Q: The target is 7,8-dihydroneopterin aldolase from Chloroflexota.

Target sequence: MNKYDQIFIEDLKCYAKIGIFDWERETKQPLIINITLDIKKFDYISDDINDTVNYKSLSHKINELIEDSEYQLIETLGVEIAKLCLKEKKVINASIKIDKPGALKLSKNVGVIISRSKNEN

Starting minibinder: NAREVKEQITEMFAILRKFLDPEELEKVWQAAKGGKSDFDKFREKVIAYLRENGYEEALEAIQ

The two are predicted to dock like this:
């Protein structure tokens, strides 16, 4: 039984400077971001946009964060994205999946899943 | 302009990382970074490095 309703953003494509090598500090790499947000259940009787999360505005903020970032670790980037998501009043939990497609020759994909809750700080 | 050059380098390295691991890409970068303000010069240096070191698939992908 799901305690929360969910909003998701699937395959958000961004470019970021990420990693420790000089080329990684000087060039941007493609990342694919998948986000799942647990939100408090609501009845939506008023059909009012203020009763939900503006996922369009949120996606824009996330893209700006990523495009301006220069973190070494995708784990750190994932934590920062989760923090941004949790600033939304209605968001209780945020799950952030970051993929670095093509980063490993022997695998299709590599990445991290970062989960954070508003009540855990 | 400088923005266009950085974007061209980014696109080239996005292709190259399909064939080279991050450490190999670092060697490519070190060989080519002297031309990073001029994409034609940068590209020439990357091609020279890839050819000299036998990275034939990567070389074909960026030409």
């Amino acid at each position: 039984m799901n305690k929360y309703d969910q909003i998701f953003i699937e395959d958000l494509k961004c470019y970021a400077k990420i990693g420790i090598f000089d080329w990684e500090r000087e060039t941007k790499q493609p990342l694919i971001i998948n986000i799942t947000l647990d939100i408090k259940k609501f009845d939506y009787i008023s059909d009012d946009i203020n009763d939900t999360v503006n996922y369009k505005s949120l996606s824009h903020k996330i893209n700006e964060l990523i495009e301006d970032s220069e973190y070494q670790l995708i784990e750190t980037l994932g934590v920062e994205i989760a923090k941004l998501c949790l600033k939304e009043k209605k968001v209780i939990n945020a799950s952030i999946k970051i993929d670095k497609p093509g980063a490993l020759k022997l695998s299709k994909n590599v990445g991290v899943i970062i989960s954070r809750s508003k009540n855990e700080n | 302009n400088a923005r266009e050059v950085k974007e061209q380098i980014t696109e080239m390295f996005a292709i190259l990382r399909k064939f080279l691991d991050p450490e190999e890409l670092e060697k490519v970068w070190q060989a080519a970074k002297g031309g990073k303000s001029d994409f034609d010069k940068f590209r020439e240096k990357v091609i020279a490095y890839l050819r000299e070191n036998g990275y034939e698939e990567a070389l074909e992908a960026i030409q």

A: Every structure and outcome here is a computed prediction, with nothing measured in a lab.

Q: The first trial makes I9V, D21N, L25E and E26D. Binder I9 and D21 graze target T27 and K105, respectively, and L25 rests on target W23. Binder E26 lies against target F21, D22 and W23, hydrogen-bonding to the backbone of the last two. What happens?

A: The variant ranks far below the starting design, which remains the parent. It cannot be placed reliably on the target. Aspartate may be too short to reach that backbone, and a charge at 25 may suit the tryptophan ring poorly.

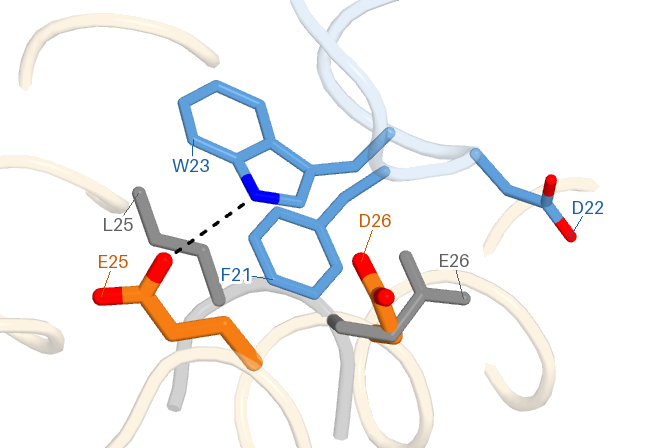
E26D and L25E near target F21, D22 and W23, with old side chains gray, new ones orange and target residues blue. In every panel, a dashed line is a polar contact in that particular model; some don't hold up in repeat predictions, and the text doesn't count them.

Q: What about I9E, F13M, L20F and E24L? Binder I9 grazes target T27, F13 leans on target W23, and L20 brushes target K105, with which binder E24 forms a salt bridge.

A: The predicted effect is negative, so the parent stays. E9 and M13 keep similar contacts, but F20 and L24 make no lasting ones. Binder W29 gains target T27 while T10 loses target K28. Giving up the aromatic ring or the salt bridge might contribute, though neither is isolated.

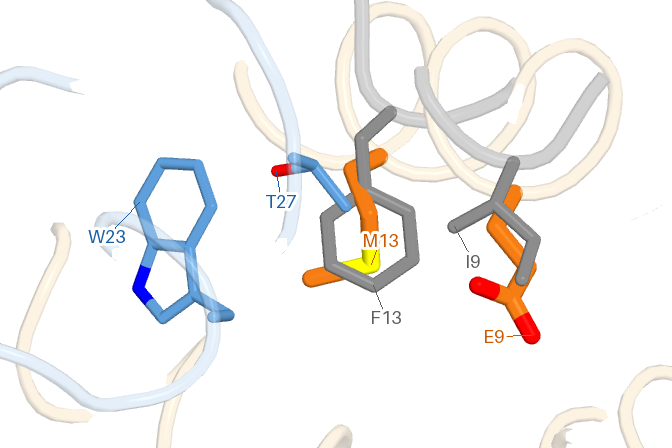
F13M and I9E with target W23 and T27.

Q: How does A14E fare alone? This alanine in the binder's first helix has no stable contact with the target.

A: It ranks higher and becomes the parent. The glutamate lies against target Y15 and hydrogen-bonds to it. The longer side chain probably helps by adding contact at an edge of the site that alanine cannot reach.

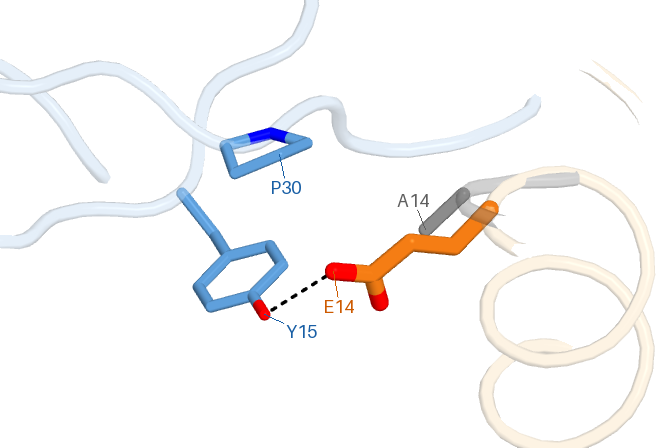
A14E with target Y15 and P30.

Q: Next come F19M, P22G, L25I and E26H. The backbones of binder F19 and P22 hydrogen-bond to target K105 and W23, respectively, and P22 touches target F21. Binder L25 meets target W23, and binder E26 holds the backbone there.

A: This is a much poorer predicted binder and is dropped. No dependable placement emerges. Histidine probably cannot reproduce the carboxylate's hydrogen bonds, and glycine may loosen the start of the second helix.

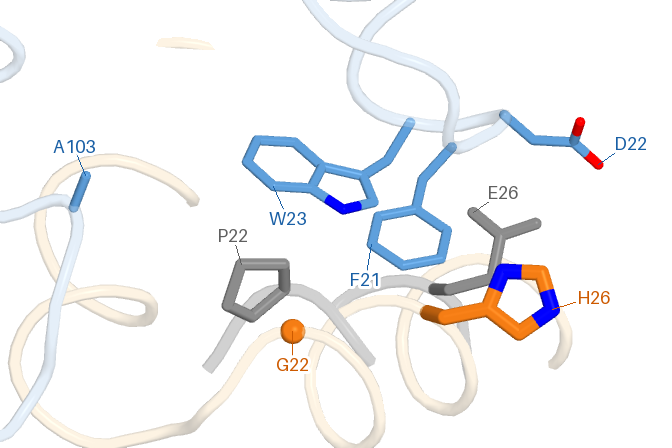
E26H and P22G beside target F21, D22, W23 and A103.

Q: And D21E, E23Q, L25Q and K36N? Binder D21 skims target K105, E23 contacts target F21, L25 contacts target W23, and K36 forms a salt bridge with target E26.

A: The predicted effect is strongly negative, and the parent is kept. The binding mode becomes uncertain even with binder E26 intact. A polar group replacing leucine beside the tryptophan could be responsible, as could removing the lysine's charge.

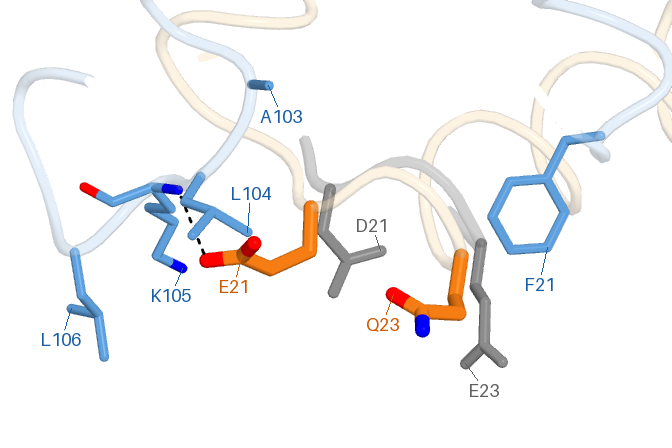
D21E and E23Q near target F21, A103 and K105.

Q: What follows from R17Y, L20I, E24K and E26K? Binder R17 touches target P30 and hydrogen-bonds to the backbone of target P101. Binder L20 grazes target K105, binder E24 pairs with that lysine, and binder E26 grips the backbone of target D22 and W23.

A: The design ranks far lower and is discarded. Its contacts cannot be assigned reliably. Lysine cannot accept hydrogen bonds as glutamate does, a likely problem at 26, and at 24 it may repel target K105.

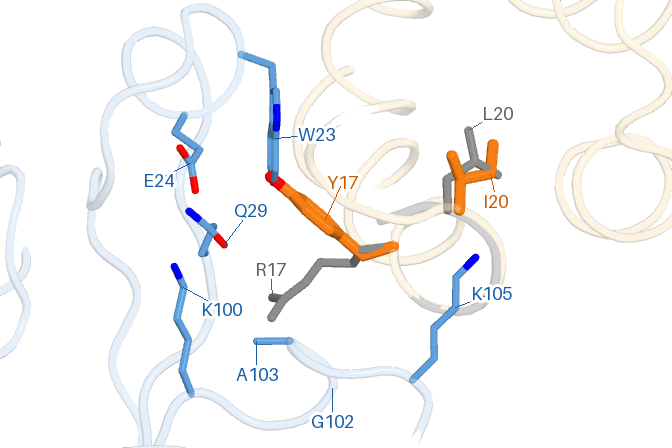
R17Y and L20I, with the variant overlaid on the parent's pose, near target W23, Q29 and K105.

Q: Another trial combines F13L, E14T, E24P and E26Y. In that order, the old residues engage target W23, Y15, K105 and the stretch from F21 to W23.

A: It is a far poorer predicted binder, so nothing carries forward. The complex has no trustworthy arrangement. Plausibly, tyrosine fits badly where glutamate meets the target backbone, while leucine offers target W23 less surface than phenylalanine.

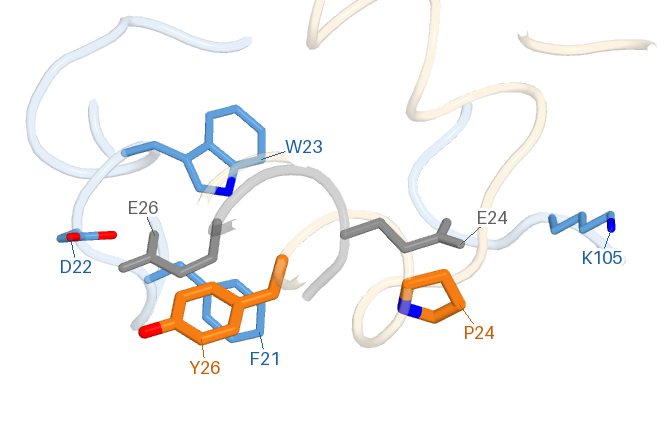
E26Y and E24P with target F21, D22, W23 and K105.

Q: What does T10M do? Binder T10, in the first helix, sits against target K28.

A: It ranks about level with the parent, which stays. Methionine keeps target K28 and reaches target Y15, but binder E14 loses its hold on that tyrosine. One contact seems to substitute for the other.

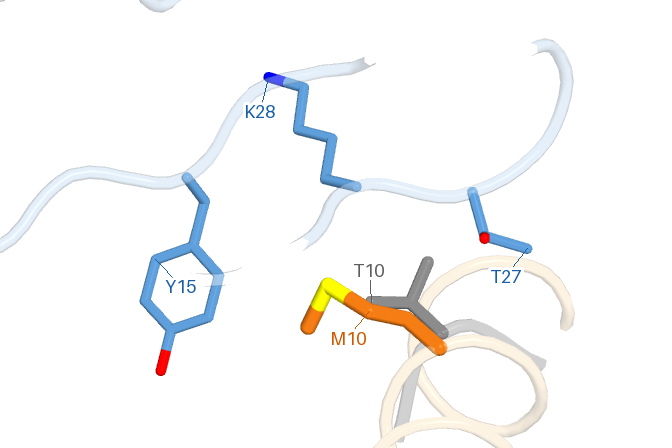
T10M beside target Y15, T27 and K28.

Q: How about D21L, P22I and E26Q? Binder D21 brushes target K105, while binder P22 and E26 both touch target F21 and hydrogen-bond to target W23.

A: The predicted effect is large and negative, leaving the parent in place. No reliable docking is found. Glutamine is nearly glutamate's size, so the carboxylate itself may matter, although the two accompanying changes prevent a firm conclusion.

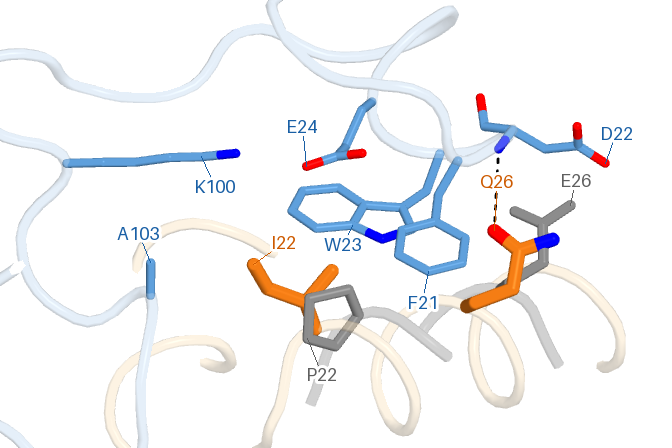
E26Q and P22I near target F21, D22, W23 and E24.

Q: S37Q alters a binder loop residue that has no regular target contact. Does it matter?

A: The predicted effect is neutral, and the parent keeps serine. Glutamine finds no partner either, presumably because it lies too far from the target.

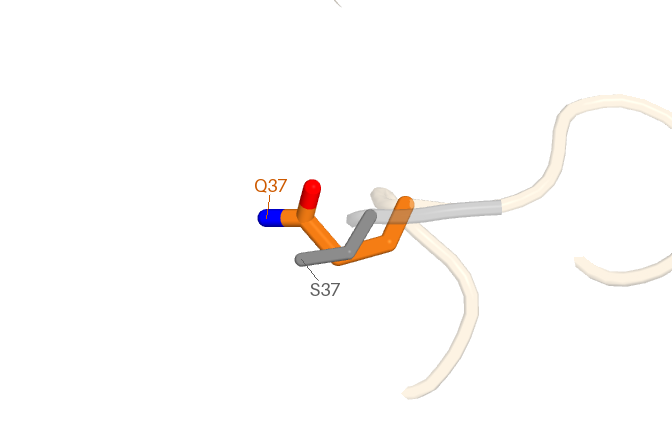
S37Q, with no target residue near enough to draw.

Q: What of V5T, T10D and E14G? Binder V5 has no steady partner, T10 touches target K28, and E14 hydrogen-bonds to target Y15.

A: The variant ranks about the same and is not adopted. T5 stays out of contact and G14 loses the tyrosine, but D10 lies against target T27 and K28 and hydrogen-bonds to the latter's backbone. Binder K6 also approaches the like-charged target K17. The new hold at 10 may offset the loss at 14.

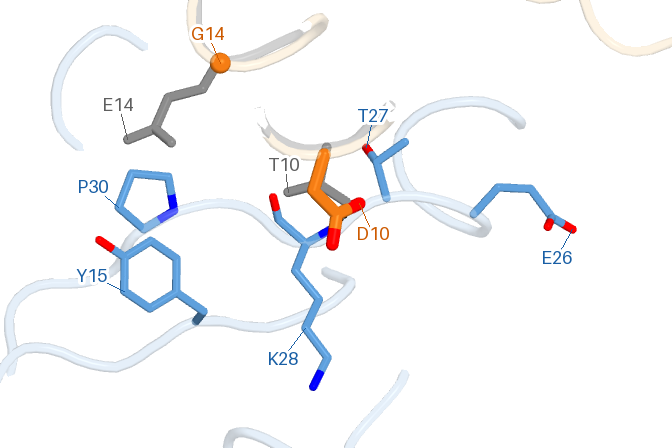
T10D and E14G with target Y15, T27, K28 and P30.

Q: L59A shortens a residue in the binder's fourth helix that makes no sustained target contact. What is the result?

A: It is neither a better nor a poorer predicted binder, so leucine stays. Alanine also lies off the interface. Binder R17 trades target P30 for W23, apparently an even exchange.

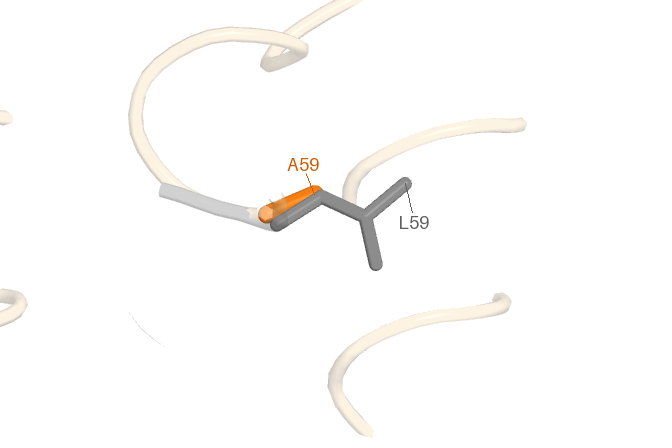
L59A, with no target residue within drawing distance.

Q: Then there are D21W, P22M and E26H. Binder D21 lightly touches target K105, P22 meets target F21 and W23, and binder E26 bonds to the backbone of target D22 and W23.

A: This ranks much lower and is set aside. Its position on the target is unresolved. Losing the glutamate's backbone bonds is again a plausible cause, though the other changes may share the blame.

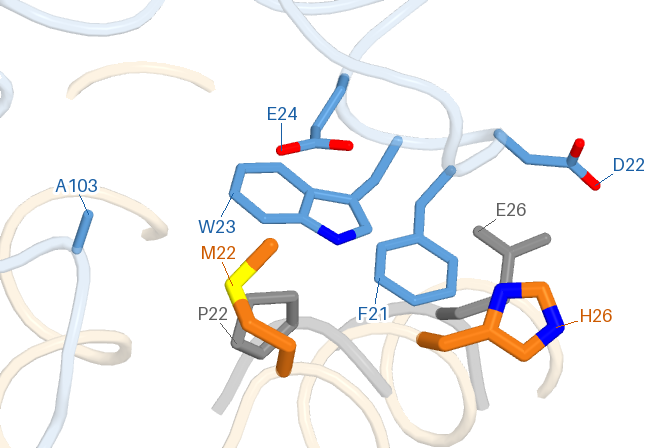
E26H and P22M beside target F21, D22, W23 and A103.

Q: What does D21E do by itself, at the binder loop position that grazes target K105?

A: The ranking hardly moves, and the parent is unchanged. E21 makes fuller contact with target K105, while binder E24 loses its salt bridge to it. This suggests that the earlier drop involving D21E owes more to E23Q, L25Q or K36N.

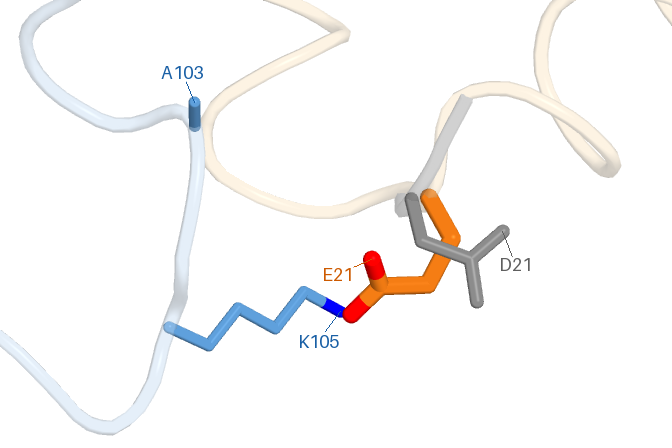
D21E with target A103 and K105.

Q: Consider I9N, D21Y, P22R and Q30R. Binder I9 and D21 skim target T27 and K105, P22 engages target F21 and W23, and Q30 hydrogen-bonds to target D22.

A: The predicted effect is strongly negative, so the parent stands. N9 still grazes target T27, Y21 leans on target K105, and binder R17 gains target Q29. R22 contacts both target rings, keeps the backbone bond and pairs with target E24, but sits near the positive target K100. R30 only brushes target D22, and binder E24 loses its salt bridge. Repulsion and the missing hydrogen bond at 30 may outweigh the added contacts.

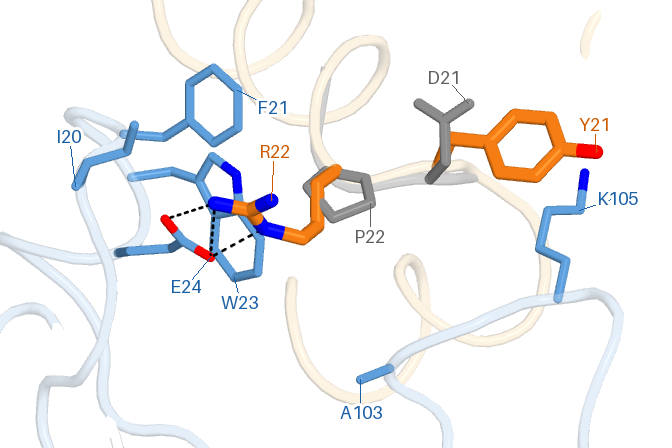
P22R and D21Y near target F21, W23, E24 and K105.

Q: How do R17M, F19W, G35A and S37Q turn out? Binder R17 touches target P30 and bonds to the backbone of target P101, and the backbone of F19 bonds to target K105. Binder G35 and S37 have no stable contacts.

A: The result is a better predicted binder, and all four changes enter the parent. M17 nestles against target W23 and P30, while W19 only grazes target K105. Binder E14 gains a salt bridge with target K13, and P22 reaches target A103. Methionine plausibly suits the nonpolar rings on either side, but the credit cannot be divided; S37Q alone makes little difference.

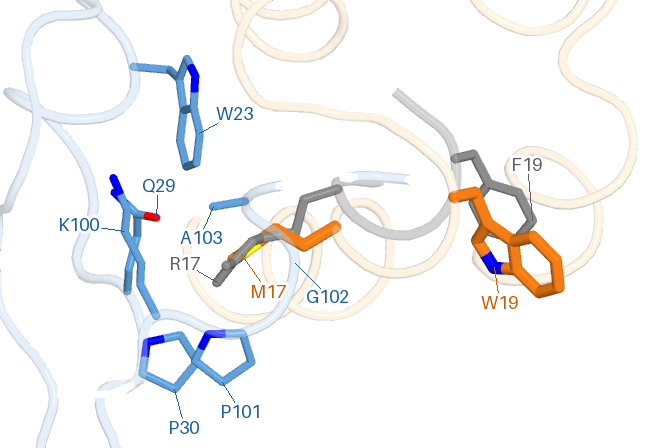
R17M and F19W with target W23, Q29, P30 and P101.

Q: And D21T, P22F and D38N? Binder D21 now rests against target K105. P22 touches target F21 and A103, its backbone bonded to target W23, and binder D38 has no lasting contact.

A: The predicted effect is positive, making this the parent. F22 retains proline's contacts and spreads over target W23, E24, Q29 and G102. T21 stays against target K105, and N38 remains unengaged. Binder W29 gains target T27, while binder E24 loses its salt bridge. The broad, uncharged ring probably fills this patch better, although no trial tests it alone.

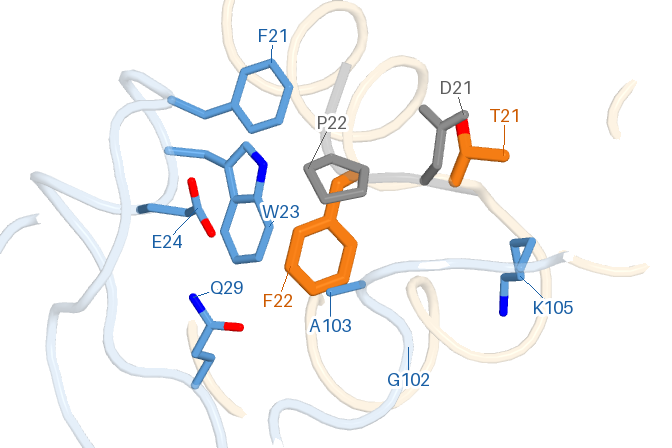
P22F and D21T among target F21, W23, E24, Q29, G102, A103 and K105.

Q: What happens with F13L, L20R, E26K and Q30A? Binder F13 leans on target W23, L20 brushes target K105, binder E26 bonds to the backbone of target D22 and W23, and Q30 bonds to target D22.

A: The variant ranks far lower and is not kept. No credible placement remains. Removing the hydrogen-bonding side chains at both 26 and 30 probably unseats the second helix, and arginine at 20 may repel target K105.

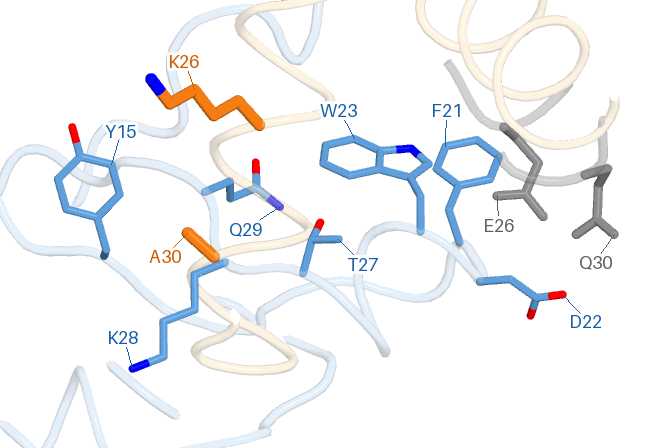
E26K and Q30A, with the variant overlaid on the parent's pose, near target F21, D22 and W23.

Q: Which design is best overall?

A: It carries A14E, R17M, F19W, D21T, P22F, G35A, S37Q and D38N. It ranks far higher than the start, and its interface is predicted with confidence.

Final sequence: NAREVKEQITEMFEILMKWLTFEELEKVWQAAKGAKQNFDKFREKVIAYLRENGYEEALEAIQ

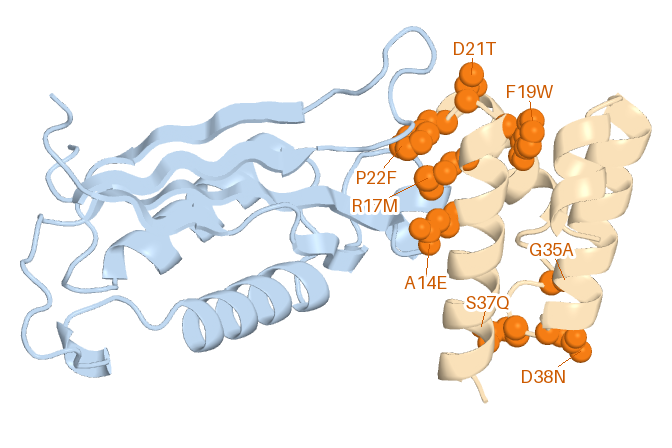
The whole final complex, with the target pale blue, the binder pale orange and side chains that differ from the start as orange spheres.

Q: What does this target want from a binder?

A: The predictions favor surrounding target W23 with nonpolar side chains, here binder F13, M17, F22, L25 and W29. They also favor glutamate at binder 26, bonded to the backbone of target D22 and W23 despite the nearby negative charge. Binder Q30 adds a hydrogen bond to target D22, and K36 a salt bridge to target E26.

At the edge, glutamate at binder 14 reaches target Y15 and K13, though contacts from position 10 seem able to stand in for it. The salt bridge to target K105 appears dispensable.

The predictions argue against replacing binder E26 or L25, since every such variant loses a reliable placement, and against the combination that puts arginine at 22 and 30. These warnings all come from grouped changes, so each residue's share remains an inference.